# Shaping a minibinder for a DOG1 domain-containing protein

A tyrosine is the lone aromatic residue in this binding site, a largely helical surface where leucines and alanines lie among charged side chains. The target is a DOG1 domain-containing protein from Pentapetalae, possibly a single domain of it, and the binder has 73 residues in three helices. Every structure and binding effect here is computed, not measured.

Target sequence: MEKERGNLLKALGTQVAEPLRAMVVGAPLEDAQHLAQRYDRMRQEAEAQAIEVSKRQAKVREMPGNAENAMKLEAAEAKLQDLKTNMNILGKEAAAALSAVEAQQQRLTLQRLIAMVEGGACLSSDSLTNS

Starting binder: SPSSFSDIEYEEYREAKERFNVALALKAFYQIIKKSGLSSEEIKSLLRAFIKRYSSKMSKEQIEELNKIAEKL

Folding the sequences together gives this model.
Amino acid sequence: MEKERGNLLKALGTQVAEPLRAMVVGAPLEDAQHLAQRYDRMRQEAEAQAIEVSKRQAKVREMPGNAENAMKLEAAEAKLQDLKTNMNILGKEAAAALSAVEAQQQRLTLQRLIAMVEGGACLSSDSLTNS
Amino acid sequence: SPSSFSDIEYEEYREAKERFNVALALKAFYQIIKKSGLSSEEIKSLLRAFIKRYSSKMSKEQIEELNKIAEKL
């Protein structure tokens, strides 16, 4: 029983991941996932840009007084600052969107579980009254 | 990490994503058990295992509601 429970929970994790990729339905759910993906990509871009700034800082130290290197560093720093600002905004938007979908889905699922238990376990028709 | 730009916003996002994933896992759990033909005792056991597995990613209120459901099975 315990081993079978562990196997079922692993299967649930797999089924959740696969249905999310293949069967996402509804604009709010898709919007939240798209916002999350955009945020994840922007974090990766910001991390790469921080490395670029570090490299350009080293070049400025290596060749002091080079105007081209100073201009390129300043541009790279400006891009990094823009990414940081946009990350902050997008992260808050993604978190809010994910939280809103979570609250709606959690409430629906709990109502359905309660209905199943109060109407008798394993009833096949409990979904007809709720959307 | 030295590349963290706003640890507070990232943590809020990460927590929201975890709760979102738990909510979808619970939805999938319901969809599976309603088609499964499992006994009430088997469903109770699986729901308690679910609660244990995801307890660190759920609020006390959510855990209490799921435990009440398990008690009625």
């Amino acid at each position: 029983m315990e081993k079978e429970r562990g196997n079922l929970l692993k299967a649930l994790g797999t089924q959740v991941a696969e249905p999310l990729r293949a069967m996402v339905v509804g604009a709010p759910l898709e919007d939240a996932q798209h916002l999350a993906q955009r945020y994840d990509r922007m974090r990766q871009e910001a991390e790469a840009q921080a490395i670029e700034v570090s490299k350009r800082q080293a070049k400025v130290r290596e060749m002091p007084g080079n105007a081209e290197n100073a201009m390129k560093l300043e541009a790279a720093e400006a891009k990094l600052q823009d990414l940081k600002t946009n990350m902050n905004i997008l992260g808050k938007e993604a978190a809010a969107a994910l939280s809103a979908v979570e609250a709606q889905q959690q409430r629906l699922t709990l109502q359905r579980l309660i209905a199943m238990v109060e109407g008798g376990a394993c009833l096949s028709s409990d979904s007809l009254t709720n959307s | 990490s030295p590349s963290s730009f706003s640890d507070i916003e990232y943590e809020e996002y990460r927590e929201a994503k975890e709760r979102f994933n738990v909510a979808l896992a619970l939805k999938a759990f319901y969809q599976i058990i309603k088609k499964s033909g499992l006994s009430s005792e088997e469903i109770k056991s699986l729901l308690r295992a679910f609660i244990k597995r995801y307890s660190s990613k759920m609020s006390k209120e959510q855990i209490e509601e799921l435990n009440k459901i398990a008690e009625k099975l």

Each candidate edits the template, the best binder so far. Edits are carried forward only where stated, and residues belong to the binder unless marked as the target's.

## Tyr13Lys/Ile33Leu/Leu38Phe/Glu65Tyr

How do these edits alter recognition of the target? Predicted recognition worsens greatly, and no reliable pose emerges. In the template, Tyr13 on the first helix lies against target Ala36, Tyr39, Ala94 and Leu98, hydrogen-bonding to target Asp40 and the Ala36 backbone. Lysine probably cannot replace that ring and hydroxyl, although the other edits may contribute.

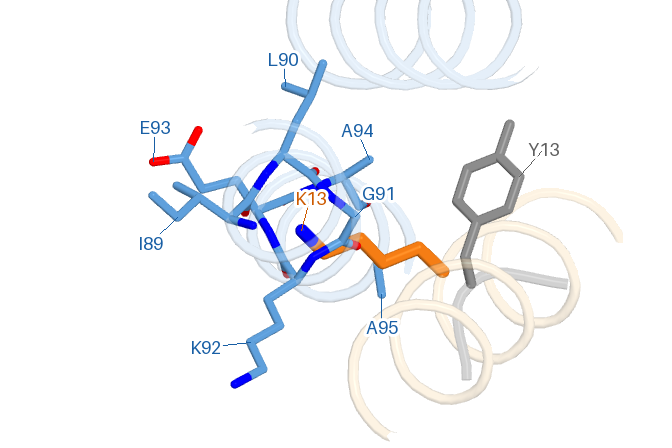
Tyr13Lys laid onto the template's pose near target Gly91, Ala94 and Ala95, with the old side chain gray, the new one orange and target residues blue. In every panel, a dashed line is a polar contact in that particular model; only those that persist from model to model count as bonds in the text.

## Ser3Asp/Tyr13His/Phe20Tyr/Phe29Leu

If these were the only differences from the template, would binding remain the same? No, it is predicted to fall sharply, with a shifted pose. The shorter His13 loses tyrosine's hydrogen bonds and its reach to target Leu98. Asp3 leaves target Glu47, perhaps through charge repulsion, and Leu29 leaves target Leu12. New hydrogen bonds from Tyr20 evidently do not compensate.

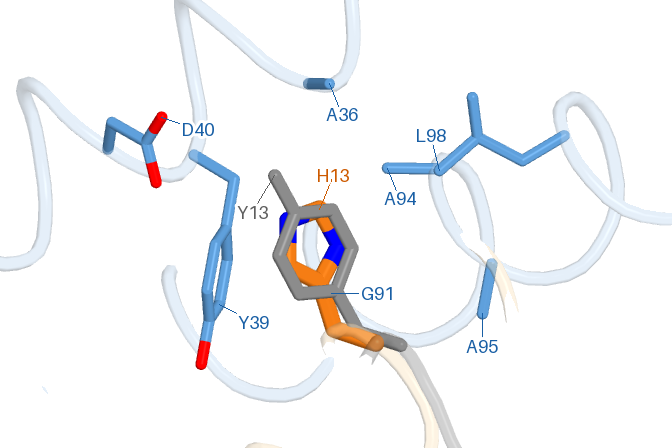
Tyr13His with target Ala36, Tyr39, Asp40, Ala94 and Leu98.

## Lys27Gly/Glu42Leu

Weaker or stronger: the binder with Lys27Gly/Glu42Leu? Stronger, by prediction, and it becomes the template. Lys27 only grazes target Gln105 and Thr109; glycine does likewise and also brushes target Met23. On the second helix, Leu42 rests against target Glu4, where glutamate made no firm contact. Relief of crowding at 27 or removal of a like charge near target Glu4 could explain the gain.

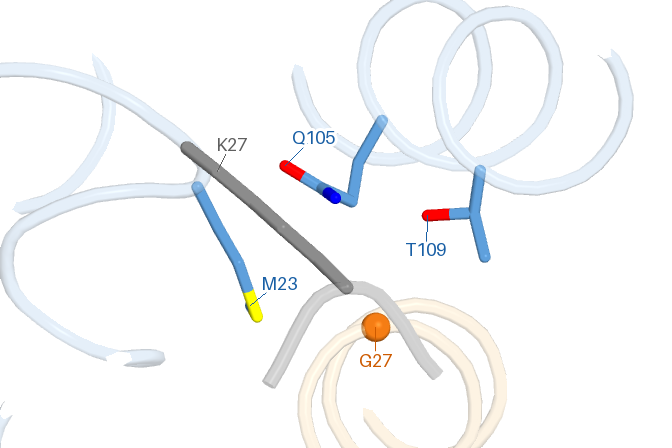
Lys27Gly with target Met23, Gln105 and Thr109.

## Leu24Met/Ala28Arg/Ser40Arg/Glu65Lys

Where does this candidate stand relative to the template? Ahead in predicted binding, so all four edits are carried forward. Leu24 only skims the target, whereas flexible Met24 settles against target Met23, Leu29 and Gln105. Arg28 also reaches target Met23, while Arg40 and Lys65 touch the target lightly. Fuller coverage of that methionine is a plausible cause, but no edit is isolated.

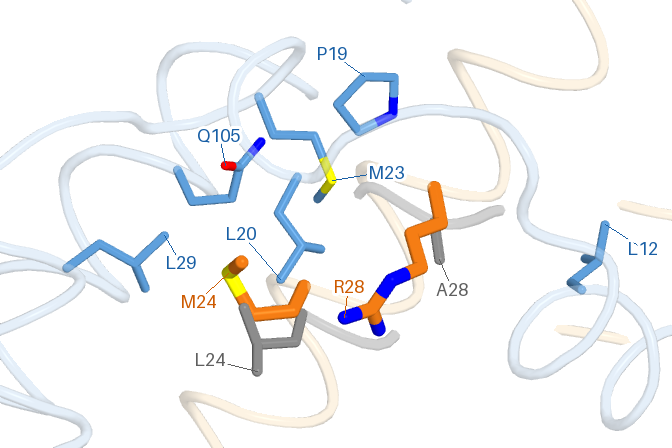
Leu24Met and Ala28Arg with target Met23, Leu29 and Gln105.

## Glu12Phe/Leu26Tyr/Ser45Leu/Lys52Leu

Should this combination be avoided? Yes, predicted binding drops steeply and the placement becomes uncertain. Leu26 normally meets target Thr109 and Leu113, where a tyrosine hydroxyl might be awkward to bury. Leu45 cannot form serine's hydrogen bond to target Arg5. Positions 12 and 52 have little or no contact to lose.

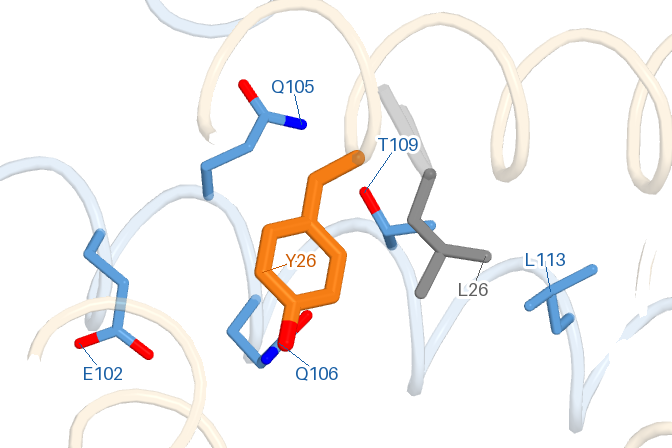
Leu26Tyr laid onto the template's pose near target Gln106, Thr109 and Leu113.

## Tyr10Asp/Asn21Glu/Lys34Leu/Ile63Val

What do these edits do to recognition? It is predicted to be essentially unchanged. Tyr10 leans on target Tyr39 and Arg43; aspartate instead hydrogen-bonds to the former and forms a salt bridge with the latter. Polar pairing seems able to replace aromatic packing here. The other edited residues make no lasting target contact.

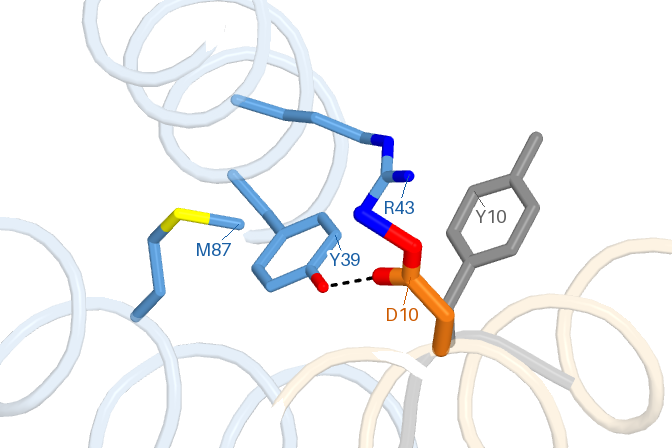
Tyr10Asp with target Tyr39, Arg43 and Met87.

## Arg19Asn/Gly27Pro/Ile33Leu/Gln62Thr

With only these edits, would binding stay the same? No, a large decrease is predicted, without a dependable pose. Asn19 lacks the charge and reach that let arginine pair with target Glu102 and hydrogen-bond to target Ser99. Proline may kink the first helix, and Thr62 may fall short of glutamine's partner, target Gln106. Any of these could be responsible.

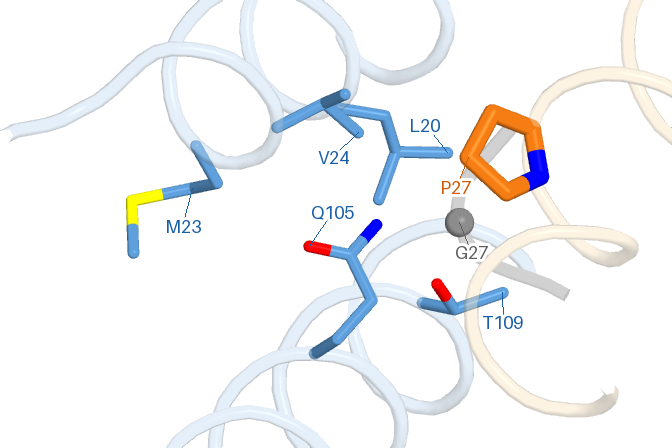
Gly27Pro with target Met23, Gln105 and Thr109.

## Ile33Tyr/Phe50Tyr

Does Ile33Tyr/Phe50Tyr make a weaker or a stronger binder? Much weaker, in the prediction. Tyr33 keeps isoleucine's contact with target Met116, but Tyr50 loses a faint touch on target Leu9. Binder contacts with target Arg5, Leu8 and Leu12 also go. Added bulk or poorly accommodated hydroxyls may disturb how the binder's helices fit together.

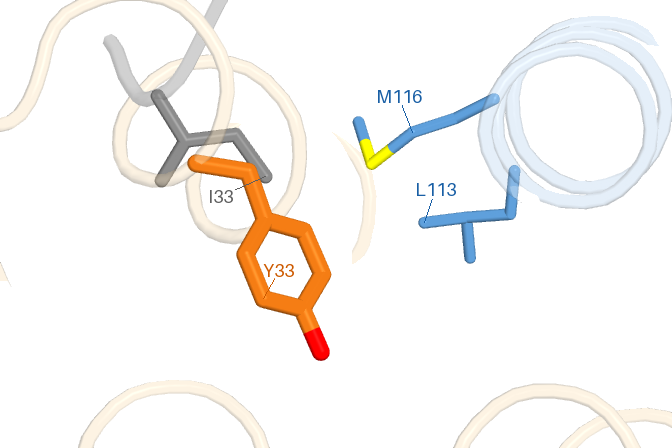
Ile33Tyr with target Leu113 and Met116.

## Tyr10Asp/Tyr30Ala

Where does Tyr10Asp/Tyr30Ala place the binder against the template? About level in predicted binding, though the pose moves. Asp10 again pairs with target Arg43. Ala30 keeps target Leu113 but gives up target Arg112, which Lys34 now approaches despite their like charges. Neither ring appears indispensable.

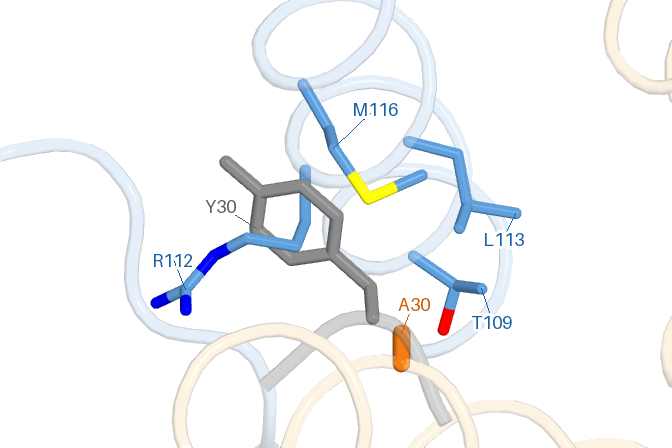
Tyr30Ala with target Thr109, Arg112, Leu113 and Met116.

## Phe20Tyr/Leu26Phe

Is Phe20Tyr/Leu26Phe one to avoid? Not necessarily; its predicted effect is neutral. Tyr20 keeps the ring against target Leu29, Val101 and Leu98 and adds a hydrogen bond to target Gln33. Phe26 retains leucine's partners and adds target Leu110, so a larger nonpolar side chain seems to fit. Lost contacts with target Leu12 and Arg5 may offset these gains.

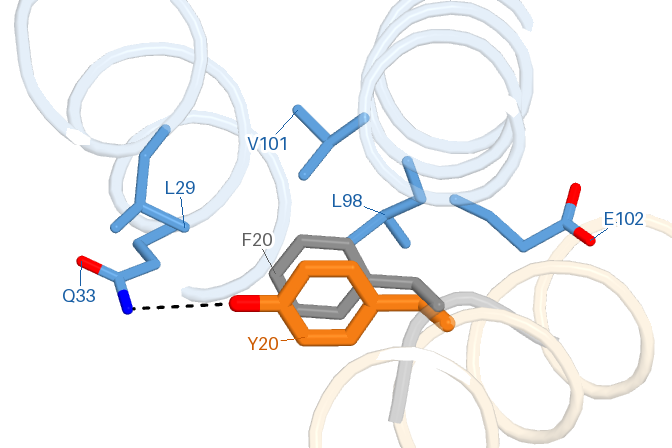
Phe20Tyr with target Leu29, Gln33, Leu98 and Val101.

## Lys17Thr/Gly27Met/Leu46Ile/Ile69Thr

How does this set change recognition? Predicted recognition becomes far poorer. Thr17 loses lysine's salt bridge with target Asp40, and Tyr13 loses its hydrogen bond to the target backbone. On the third helix, the smaller, more polar Thr69 trades target Leu113 for Leu110. Met27 reaches target Met23, possibly displacing Arg28, while Ile46 preserves contact with target Leu8.

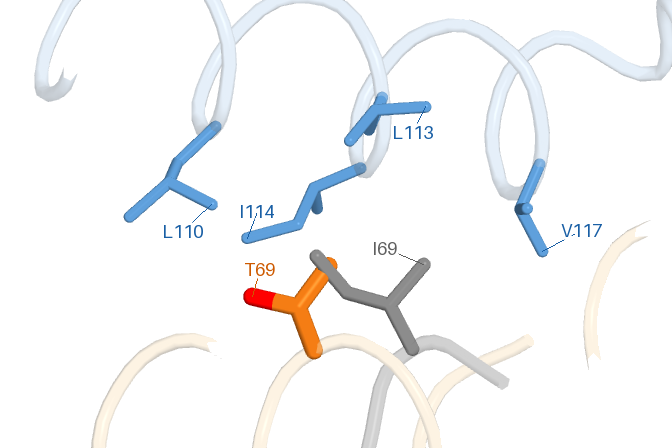
Ile69Thr with target Leu110, Leu113, Ile114 and Val117.

## Ile32Val/Lys35Pro

If Ile32Val/Lys35Pro were the only difference, would binding hold steady? Yes, it is expected to stay about the same. Val32 exchanges one nonpolar partner for another, moving from target Leu12 to Leu8. Position 35 has no stable target contact either way, and proline is probably tolerated because the first helix is nearly at its end.

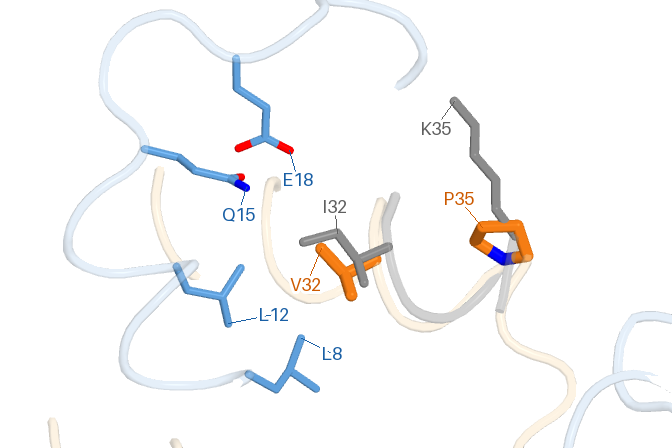
Ile32Val and Lys35Pro with target Leu8, Leu12, Gln15 and Glu18.

## Ala23Gly/Arg40Lys

Weaker or stronger with Ala23Gly/Arg40Lys? Far weaker, as modelled. Alanine's methyl group nestles against target Glu102 and Gln105, whereas glycine merely grazes the latter. Met24 and Arg28 also lose target Met23. Lys40 forfeits only light contacts, so a small cavity or a looser helix at 23 is the likelier, though unproven, cause.

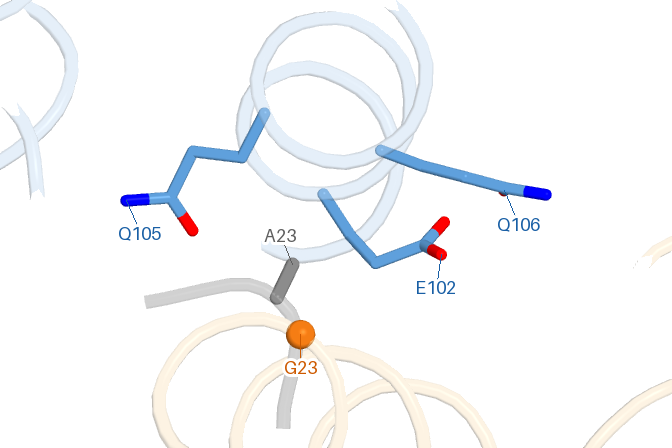
Ala23Gly with target Glu102, Gln105 and Gln106.

## Lys34Glu/Ile43Val

How does the Lys34Glu/Ile43Val candidate rank against the template? Roughly level in predicted binding. Both positions move from little or no contact to meeting a target loop, Glu34 at Cys122 and Val43 at Leu123. Leu38 adds a backbone hydrogen bond to target Ser124. Meanwhile, contacts with target Leu12 and Arg5 are lost, suggesting an even trade.

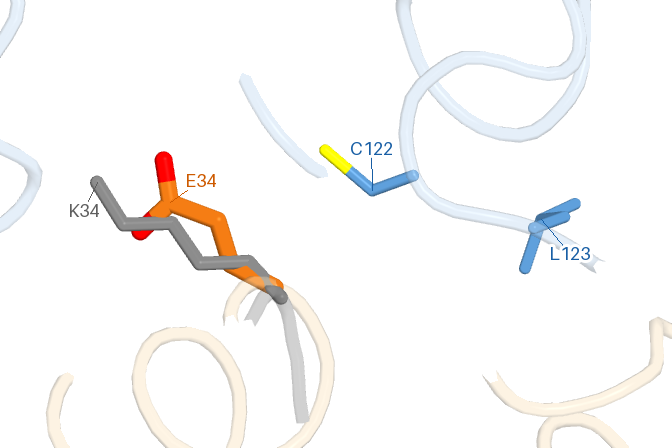
Lys34Glu with target Cys122 and Leu123.

## Phe5Tyr/Arg19Leu

Should Phe5Tyr/Arg19Leu be avoided? Yes, predicted binding falls heavily, and no trustworthy pose is found. Phe5 only brushes target Asn88 in the template, which makes position 19 the stronger suspect. Leucine can supply neither the salt bridge to target Glu102 nor the hydrogen bond to target Ser99.

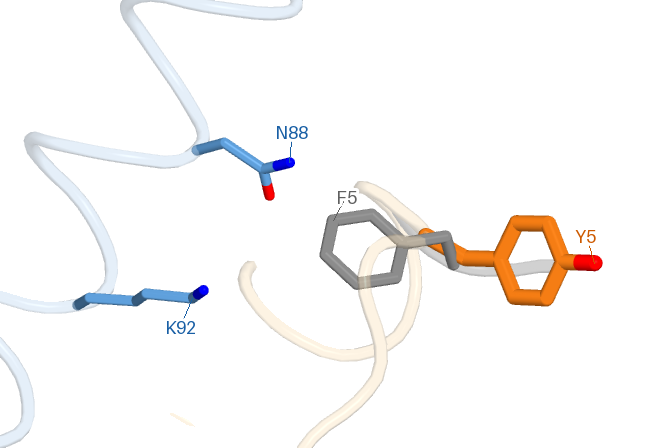
Phe5Tyr with target Asn88 and Lys92.

## Gln31Lys/Ser39Thr/Arg53Lys/Lys72Ala

How is recognition affected by these edits? It is predicted to change little, despite a shift in pose. Ala72 keeps contact with target Val117 without lysine's salt bridge to target Glu118, so that charge pair appears dispensable. Lys31 gains firmer contact with target Met23 as Met24 loses it. Thr39 and Lys53 have no steady partner on the target.

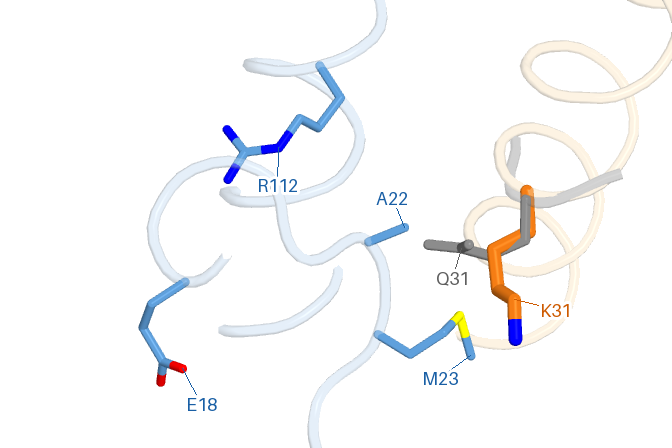
Gln31Lys with target Ala22, Met23 and Arg112.

## Ala23Gln/Gly37Tyr/Ser39Tyr/Leu73Met

Would these edits alone leave binding as it is? No, a steep decline is predicted, with no credible pose. Glutamine may be too large for alanine's place against target Glu102 and Gln105. Tyrosines at 37 and 39 could also strain the loop after the first helix, and Met73 alters the side chain meeting target Val117.

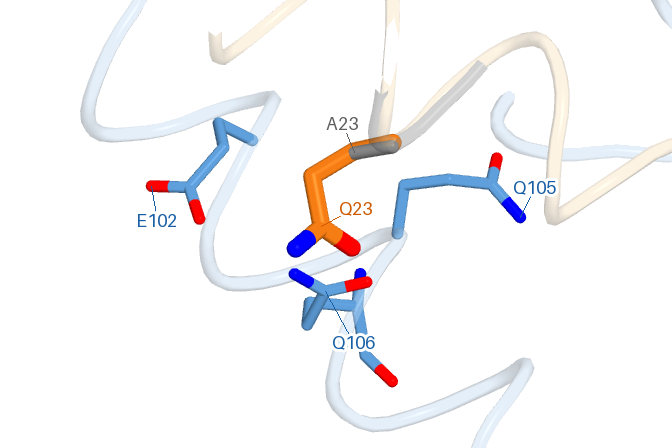
Ala23Gln laid onto the template's pose near target Glu102, Gln105 and Gln106.

## Tyr13His/Ala16Asn/Lys17Tyr/Met24Phe

Is the binder weaker or stronger with these edits? It is predicted to be much weaker and cannot be placed reliably. Both side chains that engage target Asp40, Tyr13 and Lys17, are replaced. Asn16 may crowd target Ala95, and rigid Phe24 may fit less well than methionine beside target Met23. Their separate effects remain unknown.

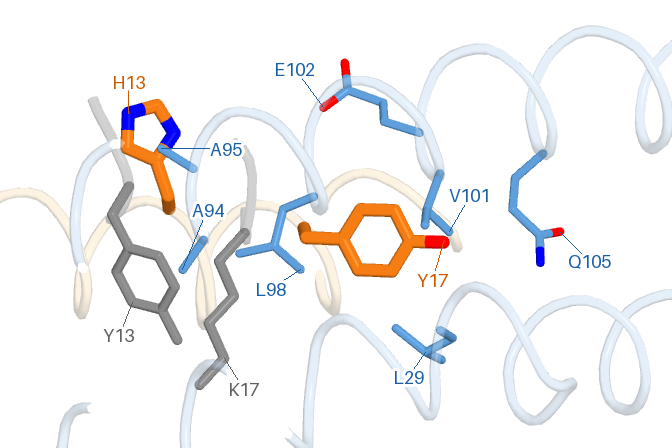
Tyr13His and Lys17Tyr with target Ala94, Ala95, Leu98 and Val101.

## Glu9Asp/Leu26Asn

Where does Glu9Asp/Leu26Asn stand relative to the template? Far behind in predicted binding, with its pose unresolved. Aspartate keeps the charge but may not reach glutamate's partner, target Lys92. Asn26 puts a polar amide where leucine meets target Thr109 and Leu113. Since phenylalanine is tolerated there, lost nonpolar character is a plausible explanation.

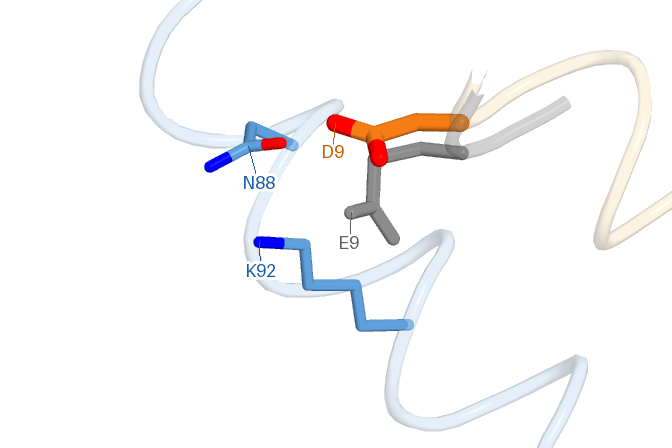
Glu9Asp with target Asn88 and Lys92.

## What this target wants from a binder

The best design overall carries Leu24Met/Lys27Gly/Ala28Arg/Ser40Arg/Glu42Leu/Glu65Lys. It is predicted to bind better than the start, and its interface is modelled with confidence.

Final binder: SPSSFSDIEYEEYREAKERFNVAMALGRFYQIIKKSGLSRELIKSLLRAFIKRYSSKMSKEQIEKLNKIAEKL

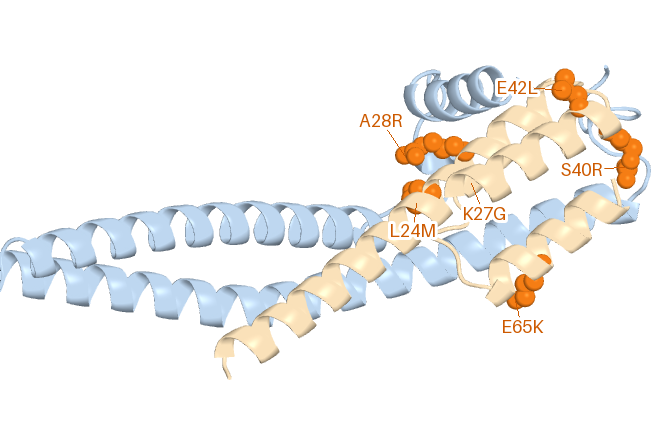
The final complex, target pale blue and binder pale orange, with side chains that differ from the start as orange spheres.

The binder's first helix carries most of the interface. The predictions favor Tyr13 and Lys17 at target Asp40, Arg19 at target Glu102, and probably Glu9 at target Lys92. They favor phenylalanine or tyrosine at 20, alanine at 23, and leucine or phenylalanine at 26. Met24, Gly27 and Arg28 appear to suit the area around target Met23, while Ile33 and Ile69 offer nonpolar surfaces to target Met116, Leu113 and Ile114. Positions 10, 30 and 72 are more forgiving.

Because edits come in groups, the warnings apply to individual positions only by inference. The predictions argue against replacing Tyr13, removing the positive charge at 17 or 19, resizing Ala23, placing a polar group at 26, or putting proline in the middle of the first helix.